# Reading a nanobody interface with Gp65

The target was Gp65, a protein from Caballeronia, and the sequence used may represent a single domain of it.

Target sequence: MGAYVYIHKPGLPGAVSQTAVRRADGKQHWISFPDCPFAGIEEEYEIYFPYPRNLEMRAQLVAWLDYWNLSYGVER

The binder was a 121-residue nanobody with this starting sequence: EVQLVESGGGVVQPGGSLRLSCAASGFTSNWRAMYWYRQAAGIERELIARIHADGDAYYVDSVKGRFTISRDNSENTMYLQMNSLRAEDTGLYYCAKAFINKRNGGREKIWGQGTLVTVSS

Computed backbone of the complex, before any changes:
């Protein structure tokens, strides 16, 4: 099973949260941000992004998180 | 199939304490986040706390400082310690567990049946 990176929504800078594009697809609530390599799954207080095994794709996600200085956890 | 069973609900006076348990049974190969929700009569369920497998916990403001979520991965059990209970904490308390829907890669929840907490004089 794959891992996820998660971030907390209350801590998002306005410059990030205002760029979000949301899409509901069945029971899933998807959220996308400019320059983030993956759409996330949105919950009430957190957003979950894929944490891929491919190191180049992982580094792209981490670069986006680091650019915005976002704290994140990993759910394995 | 995975099943969740809550326990520990009951009647308690304001200011009192209760400890809820949520036991997971069935096949569970990887633990994802587990959640406590509550539902007062006539209202949608509301998330109150979430805990990841590594113990990282999140609480909504209305319960911070009063409730503590914990989990025991070796027993597939999650707990909610509720202190300083108030009348507005009355409701049906549900546990939930995240899983990945392999068909679409989506993140979904499995729900328990709920355990009733009544805070009254």
């Amino acid at each position: 099973m794959g891992a996820y990176v998660y971030i907390h929504k209350p801590g998002l800078p306005g410059a990030v949260s205002q760029t979000a594009v949301r899409r509901a697809d069945g029971k899933q609530h998807w959220i996308s941000f400019p320059d983030c390599p993956f759409a996330g799954i949105e919950e009430e207080y957190e957003i979950y992004f894929p944490y891929p095994r491919n190191l180049e794709m992982r580094a792209q996600l981490v670069a986006w998180l680091d650019y915005w200085n976002l704290s994140y956890g990993v759910e394995r | 199939e995975v099943q969740l069973v809550e326990s520990g609900g009951g009647v308690v006076q304001p200011g009192g304490s209760l400890r809820l348990s949520c036991a997971a049974s069935g096949f569970t190969s990887n633990w994802r986040a587990m959640y406590w929700y509550r539902q007062a009569a006539g209202i949608e369920r509301e998330l109150i706390a979430r805990i990841h497998a590594d113990g990282d916990a999140y609480y909504v403001d209305s319960v911070k400082g009063r409730f503590t979520i914990s989990r025991d991965n070796s027993e597939n059990t999650m707990y909610l310690q509720m202190n300083s209970l108030r009348a507005e904490d009355t409701g049906l308390y549900y546990c939930a567990k995240a899983f990945i829907n392999k068909r679409n890669g989506g993140r979904e929840k499995i729900w328990g049946q709920g355990t009733l907490v009544t805070v009254s004089s």

The site on the target combined strand residues, including Tyr4, Tyr6, Glu46, Tyr48 and Glu75, with a loop carrying Glu43, Glu44 and Tyr45. It was therefore both aromatic and acidic. The nanobody met it with its three complementarity-determining loops (CDRs) and part of its framework. Residues are numbered sequentially along each chain, not by an antibody scheme.

All structures and outcomes here were predicted by computer, and none was tested experimentally. Each variant added one mutation to the best design so far, which at first was the starting design.

## The CDR loops and the acidic surface

The mutation p.Asn30Gly removed a CDR1 side chain that had no consistent contact with the target. With it, the nanobody was predicted to fall far behind the starting design as a binder. The variant could not be placed reliably on the target. Contacts did not explain this, although Asn30 may have helped to shape its own loop.

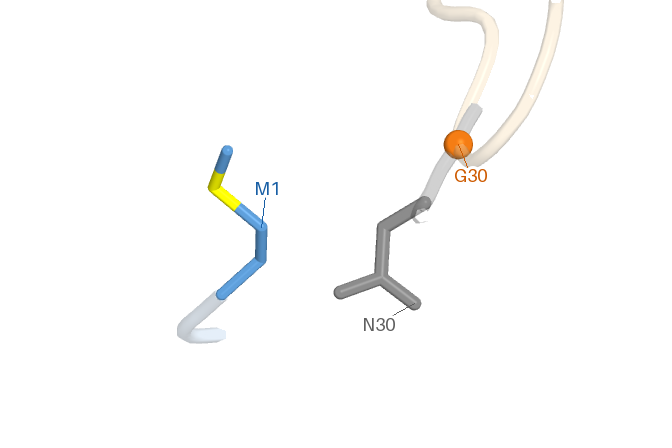
Close-up of p.Asn30Gly, with the old side chain in gray, the new residue in orange and target Met1 in blue. Only one of the repeated predictions is pictured each time, with dashes for its possible hydrogen bonds; the text goes by what most predictions agree on, which may be fewer bonds.

In CDR2, p.Arg50Leu replaced an arginine that lay against target Glu46 and formed a salt bridge with it. The variant's predicted grip was far looser than before, and no dependable bound structure emerged. Leucine is shorter and uncharged, so it probably left the carboxylate without a partner.

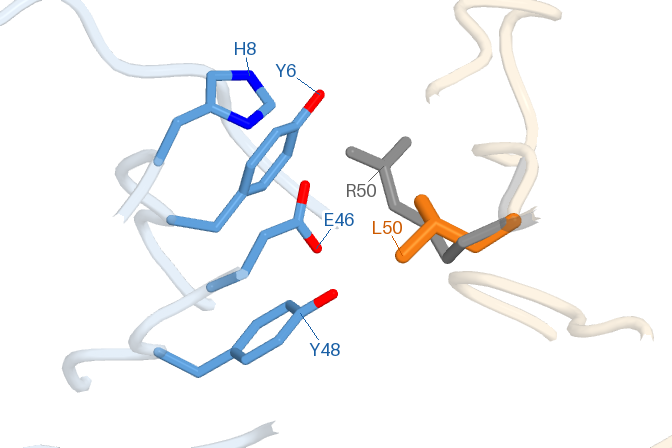
The p.Arg50Leu variant overlaid on the earlier pose, with target Tyr6, His8, Glu46 and Tyr48.

The CDR3 mutation p.Lys102Asp reversed the charge of a residue that only grazed target Met1. This variant was computed to bind much less strongly than the best design so far, and its position on the target was uncertain. So slight a contact hardly explained the loss, but added negative charge may have been unfavorable near an acidic site.

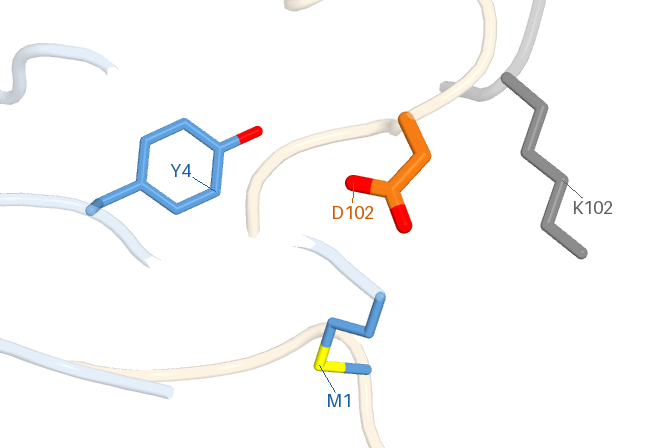
Close-up of p.Lys102Asp with target Met1 and Tyr4.

With p.Asn30Arg, a long, positive side chain replaced the CDR1 asparagine that lacked a regular target partner. The nanobody was now predicted to bind far less readily, with no well-defined placement. Since glycine and arginine both fared poorly, asparagine plausibly had a structural role within the binder. The starting design remained the best so far.

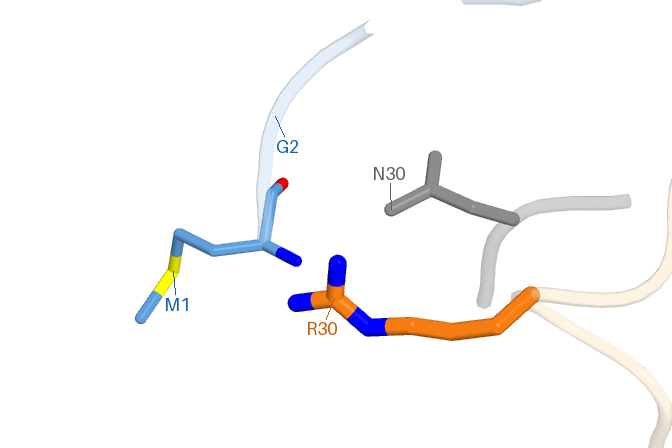
Close-up of p.Asn30Arg with target Met1 and Gly2.

The mutation p.His52Lys changed a CDR2 histidine that rested against target Tyr6, Tyr48 and Glu75 and hydrogen-bonded to Tyr48 and Glu75. With this change, the nanobody was predicted to outperform the starting design by a wide margin, and the mutation was carried forward. Lys52 kept the Tyr6 contact and the Tyr48 hydrogen bond while adding a salt bridge to target Glu46. A flexible, reliably charged amine probably suited these acidic surroundings, as histidine is mostly neutral at physiological pH.

Other contacts shifted too, so the benefit may not have been purely local. Binder Arg32 traded its bonds to target Gly2 and Glu75 for contact with Arg76, binder Ala33 lost its backbone hydrogen bond to Glu75, and binder Arg107 gained one to target Tyr4.

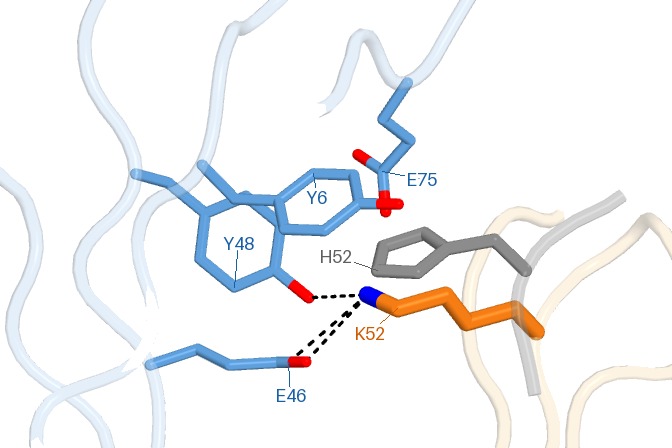
Close-up of p.His52Lys with target Tyr6, Glu46, Tyr48 and Glu75.

## Around target Glu43, Tyr45 and Tyr4

In CDR1, p.Tyr35Asn shortened a side chain that both leaned on target Glu43 and hydrogen-bonded to it. The modelled grip was far looser than that of the best design so far, and no trustworthy complex was obtained. Asparagine can donate hydrogen bonds, but it probably lacked the reach and packing surface of tyrosine.

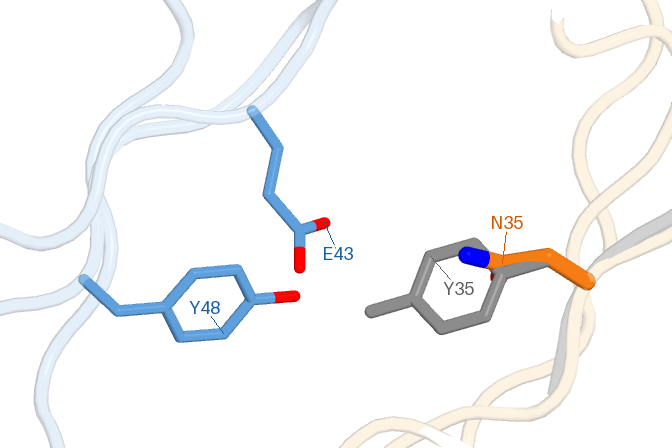
The p.Tyr35Asn variant overlaid on the earlier pose, with target Glu43 and Tyr48.

The CDR2 mutation p.Tyr58Leu put an aliphatic side chain in place of a ring that sat against target Tyr45. The variant was predicted to bind about as strongly as the best design so far and was not adopted. Leu58 only brushed target His8, Tyr45 and Glu46, while binder Lys52 gained a salt bridge to target Glu75. These changes may have offset each other.

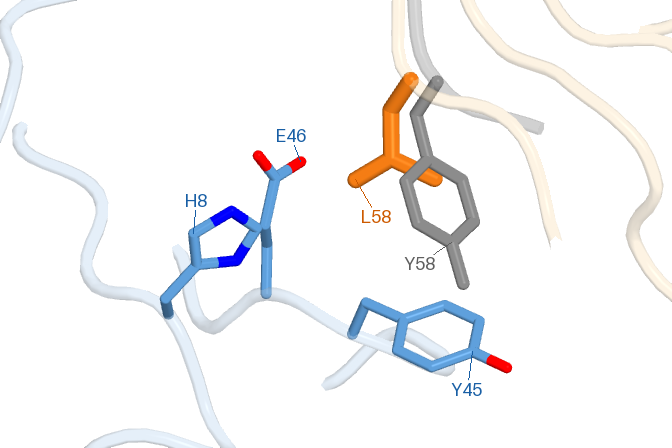
Close-up of p.Tyr58Leu with target His8, Tyr45 and Glu46.

In CDR3, p.Gly106Leu added a side chain where glycine had made only glancing contact with target Tyr4. The nanobody was now expected to bind more readily, and Leu106 joined Lys52 in the best design so far. The leucine settled against target Trp30, and binder Arg32 regained its hydrogen bond to the backbone of target Gly2. Covering part of the indole ring with a nonpolar group was the likely benefit.

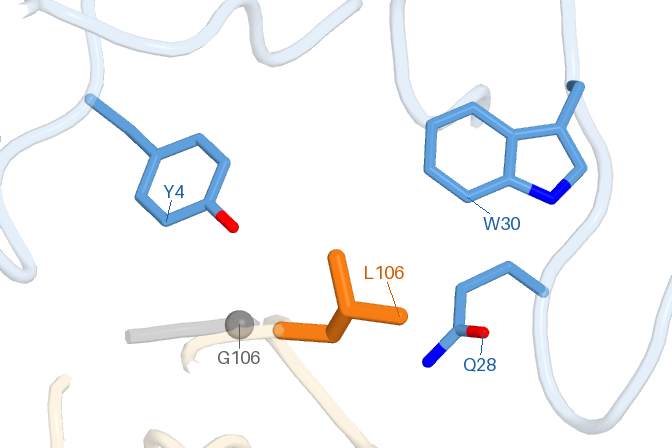
Close-up of p.Gly106Leu with target Tyr4, Gln28 and Trp30.

The mutation p.Lys109Phe replaced a CDR3 lysine that just reached target Glu43, its salt-bridge partner in the starting design. Against this variant, the best design so far was predicted to remain much the better binder. No clear binding arrangement was found. Charges attract even without close contact, so the lysine may have supplied something that a bulky, neutral ring could not.

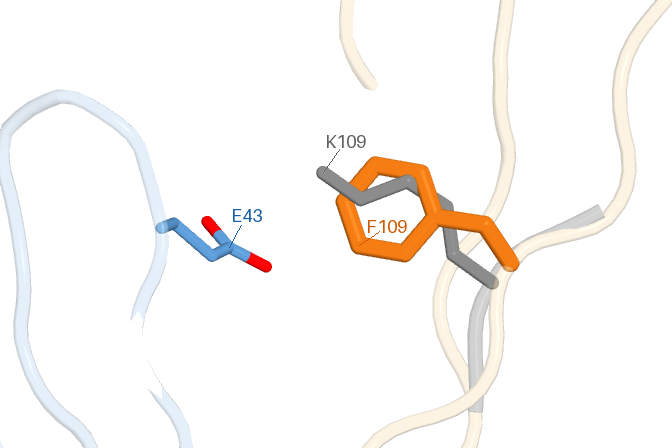
The p.Lys109Phe variant overlaid on the earlier pose, with target Glu43.

With p.Tyr35Asp, an acid replaced the binder tyrosine that packed against and hydrogen-bonded to target Glu43. The computed grip was far looser than before, and the variant had no settled position on the target. Aspartate probably shared asparagine's lack of reach and may also have repelled the glutamate.

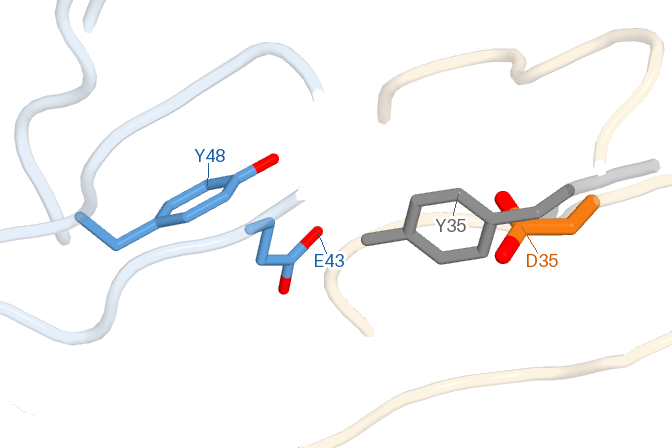
Close-up of p.Tyr35Asp with target Glu43 and Tyr48.

## CDR3 and CDR2 against the target's tyrosines

The mutation p.Arg107Glu reversed a charge in CDR3. The arginine formed salt bridges with target Glu43 and Glu75, lay against Tyr4 and Tyr48, and hydrogen-bonded to Tyr48, while its backbone bonded to target Tyr4 and Gln28. The variant was predicted to bind far less strongly than the best design so far and could not be positioned with confidence. A carboxylate between the target's glutamates presumably turned attraction into repulsion.

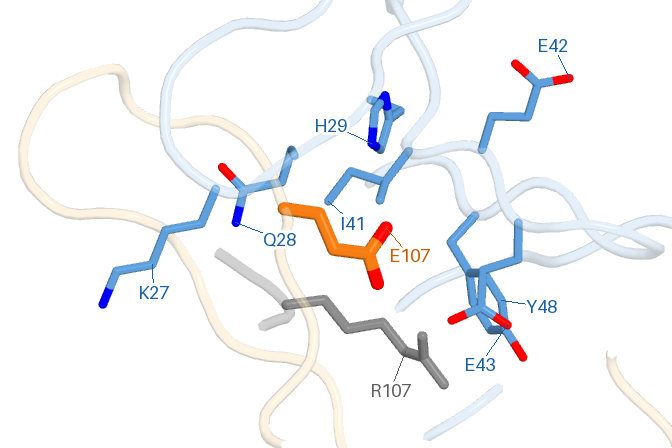
The p.Arg107Glu variant overlaid on the earlier pose, with target residues including Gln28, Ile41, Glu43 and Tyr48.

At the same position, p.Arg107Tyr put a neutral aromatic ring in place of the arginine that bridged target Glu43 and Glu75. The nanobody was modelled as binding far less readily, again without a reliable complex. Avoiding repulsion was apparently not enough: the position seemed to need arginine's positive charge, and perhaps its shape.

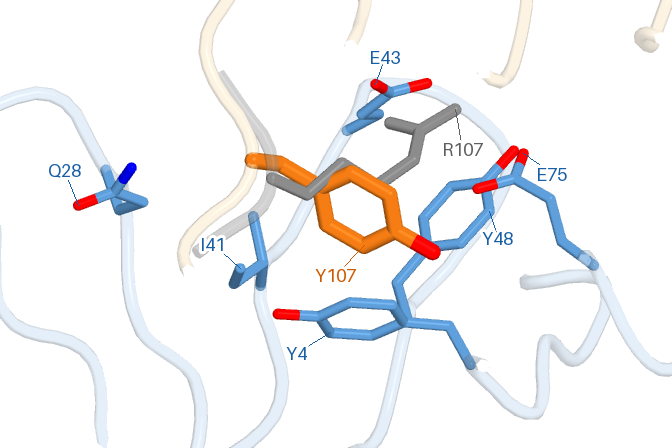
The p.Arg107Tyr variant overlaid on the earlier pose, with target residues including Tyr4, Glu43, Tyr48 and Glu75.

The mutation p.Tyr58Leu then recurred, now alongside Leu106, again replacing the ring that rested on target Tyr45. This time the variant was predicted to outperform the best design so far, and Leu58 was carried forward. The leucine packed against Tyr45, which it had only brushed before. A better hydrophobic fit may have helped, although the contacts did not reveal why the background mattered.

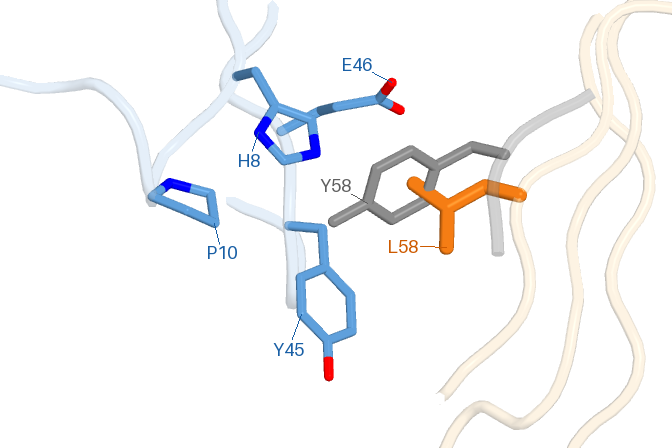
Close-up of p.Tyr58Leu with target His8, Pro10, Tyr45 and Glu46.

The reversion p.Lys52His removed a lysine that touched target Tyr6, hydrogen-bonded to Tyr48 and formed salt bridges with Glu46 and Glu75. The predicted grip was about as tight as before, so Lys52 stayed. Histidine recovered its original contacts with Tyr6, Tyr48 and Glu75. Binder Arg32 and Ala33 bonded to target Glu75 again, as did binder Asp56 to target Tyr6, while Arg32 stopped packing against target Arg76. With Leu58 and Leu106 present, the alternative networks were apparently of similar value.

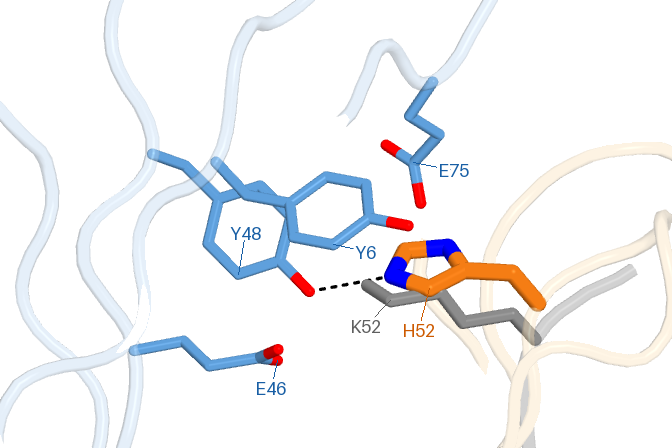
Close-up of p.Lys52His with target Tyr6, Glu46, Tyr48 and Glu75.

## The target's chain ends and Glu43

In CDR1, p.Arg32Gly removed a side chain that hydrogen-bonded to the backbone of target Gly2 and lay along Glu75 and Arg76. The variant was computed to bind about as strongly as the best design so far, which kept Arg32. Gly32 made a backbone-to-backbone hydrogen bond with target Arg76. Binder Trp31 came to rest against Glu75 and Arg76 and bonded to the Glu75 backbone, while binder Lys52 lost its salt bridge to that glutamate. Glycine's flexibility may have let the loop compensate for the missing side chain.

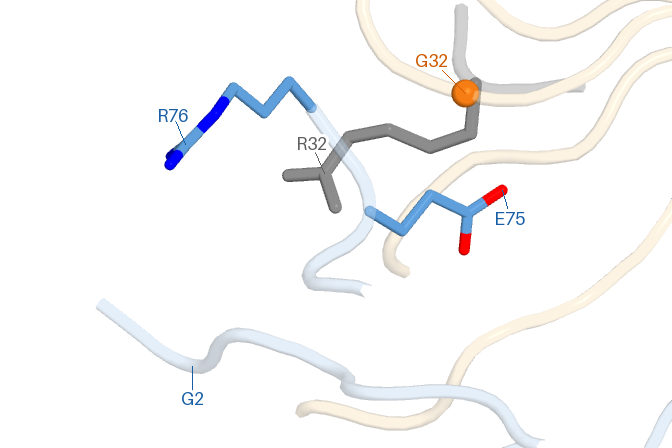
Close-up of p.Arg32Gly with target Gly2, Glu75 and Arg76.

With p.Arg32Tyr, a ring replaced the same arginine beside target Gly2, Glu75 and Arg76. The nanobody was now predicted to bind less readily. Tyr32 retained only the packing against Glu75, although a salt bridge appeared between binder Glu108 and target Lys27. Tyrosine probably offered neither arginine's polar reach nor glycine's backbone freedom.

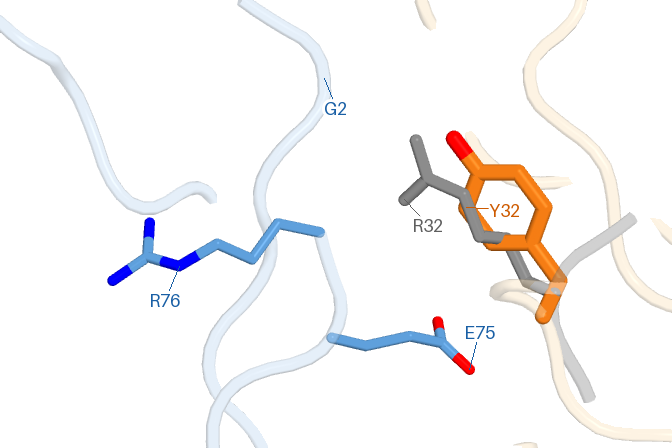
Close-up of p.Arg32Tyr with target Gly2, Glu75 and Arg76.

The CDR3 mutation p.Gly105Met enlarged a glycine whose backbone hydrogen-bonded to target Tyr4. With methionine there, the nanobody was expected to fall far short of the best design so far as a binder. Its placement on the target was unresolved. The loop may have required a backbone conformation, or a close approach, that a side chain prevented.

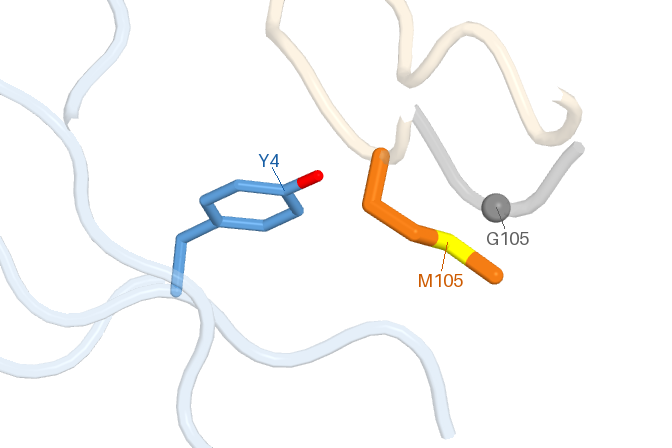
The p.Gly105Met variant overlaid on the earlier pose, with target Tyr4.

The mutation p.Tyr35His substituted a smaller ring for the tyrosine that held target Glu43 through packing and a hydrogen bond. The modelled grip was far looser than before. His35 scarcely reached Glu43, and binder Lys52 lost its salt bridge to target Glu46, although binder Arg107 gained packing against target Glu75. Together with asparagine and aspartate, histidine suggested that this position needed tyrosine's full length and terminal hydroxyl.

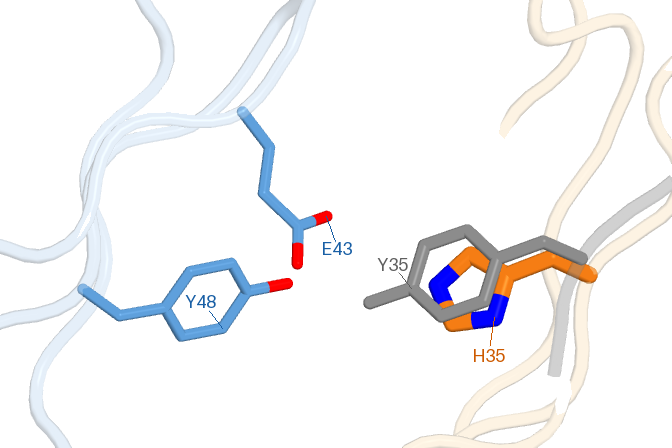
Close-up of p.Tyr35His with target Glu43 and Tyr48.

With p.Arg32Ser, a small polar residue replaced the arginine that contacted target Gly2, Glu75 and Arg76. The variant was predicted to bind less strongly than the best design so far, and Ser32 found no lasting partner on the target. Small size alone therefore seemed insufficient, which supported flexibility as the reason glycine had been tolerated.

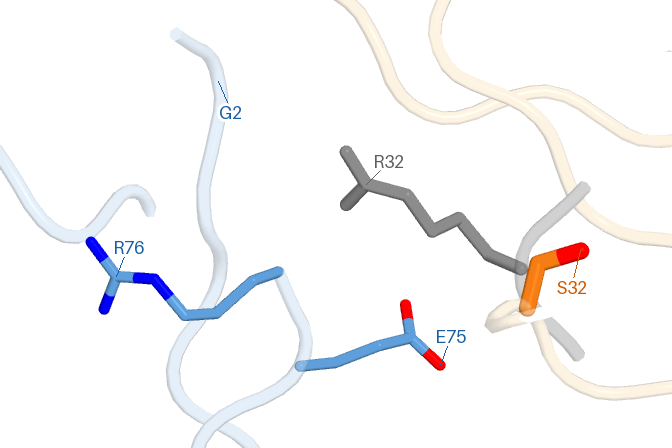
Close-up of p.Arg32Ser with target Gly2, Glu75 and Arg76.

## The interface as a whole

The best design overall carried p.His52Lys, p.Tyr58Leu and p.Gly106Leu. Its interface was modelled with confidence, and it was predicted to bind far better than the starting design.

Its sequence: EVQLVESGGGVVQPGGSLRLSCAASGFTSNWRAMYWYRQAAGIERELIARIKADGDALYVDSVKGRFTISRDNSENTMYLQMNSLRAEDTGLYYCAKAFINKRNGLREKIWGQGTLVTVSS

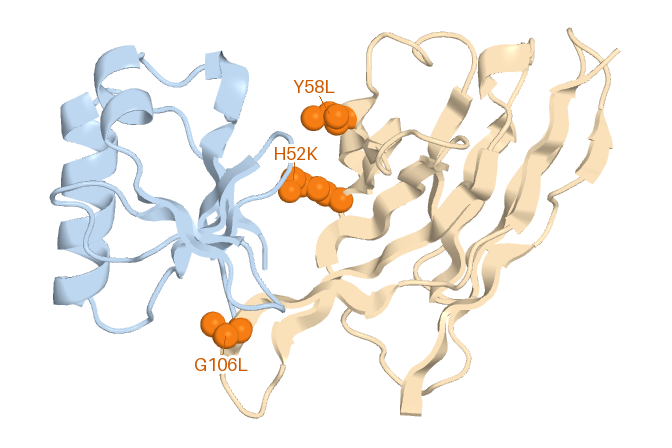
The whole final complex, with the target in pale blue, the binder in pale orange and side chains that differ from the start as orange spheres.

The predictions favored a binder that met the target's glutamates with well-placed positive charges: Arg107 between target Glu43 and Glu75, Arg50 at Glu46, and Lys109 near Glu43. Lysine also suited binder position 52, although histidine did about as well once both leucines were present. Binder position 35 favored tyrosine, whose hydroxyl reached target Glu43.

Around these polar contacts, the predictions favored hydrophobic packing, with binder Leu106 on target Trp30 and, in that background, Leu58 on target Tyr45. Binder framework residues Tyr37, Leu47 and Val60 covered target Glu44 and Tyr45, and binder Ile100 met target Tyr4, but none of these was varied.

In the binder's loops, the predictions favored keeping Asn30, Lys102 and Gly105, with arginine or glycine at position 32 in preference to tyrosine or serine. The changes to avoid were removing or reversing positive charges near the acidic site, shortening Tyr35 and adding bulk at Gly105.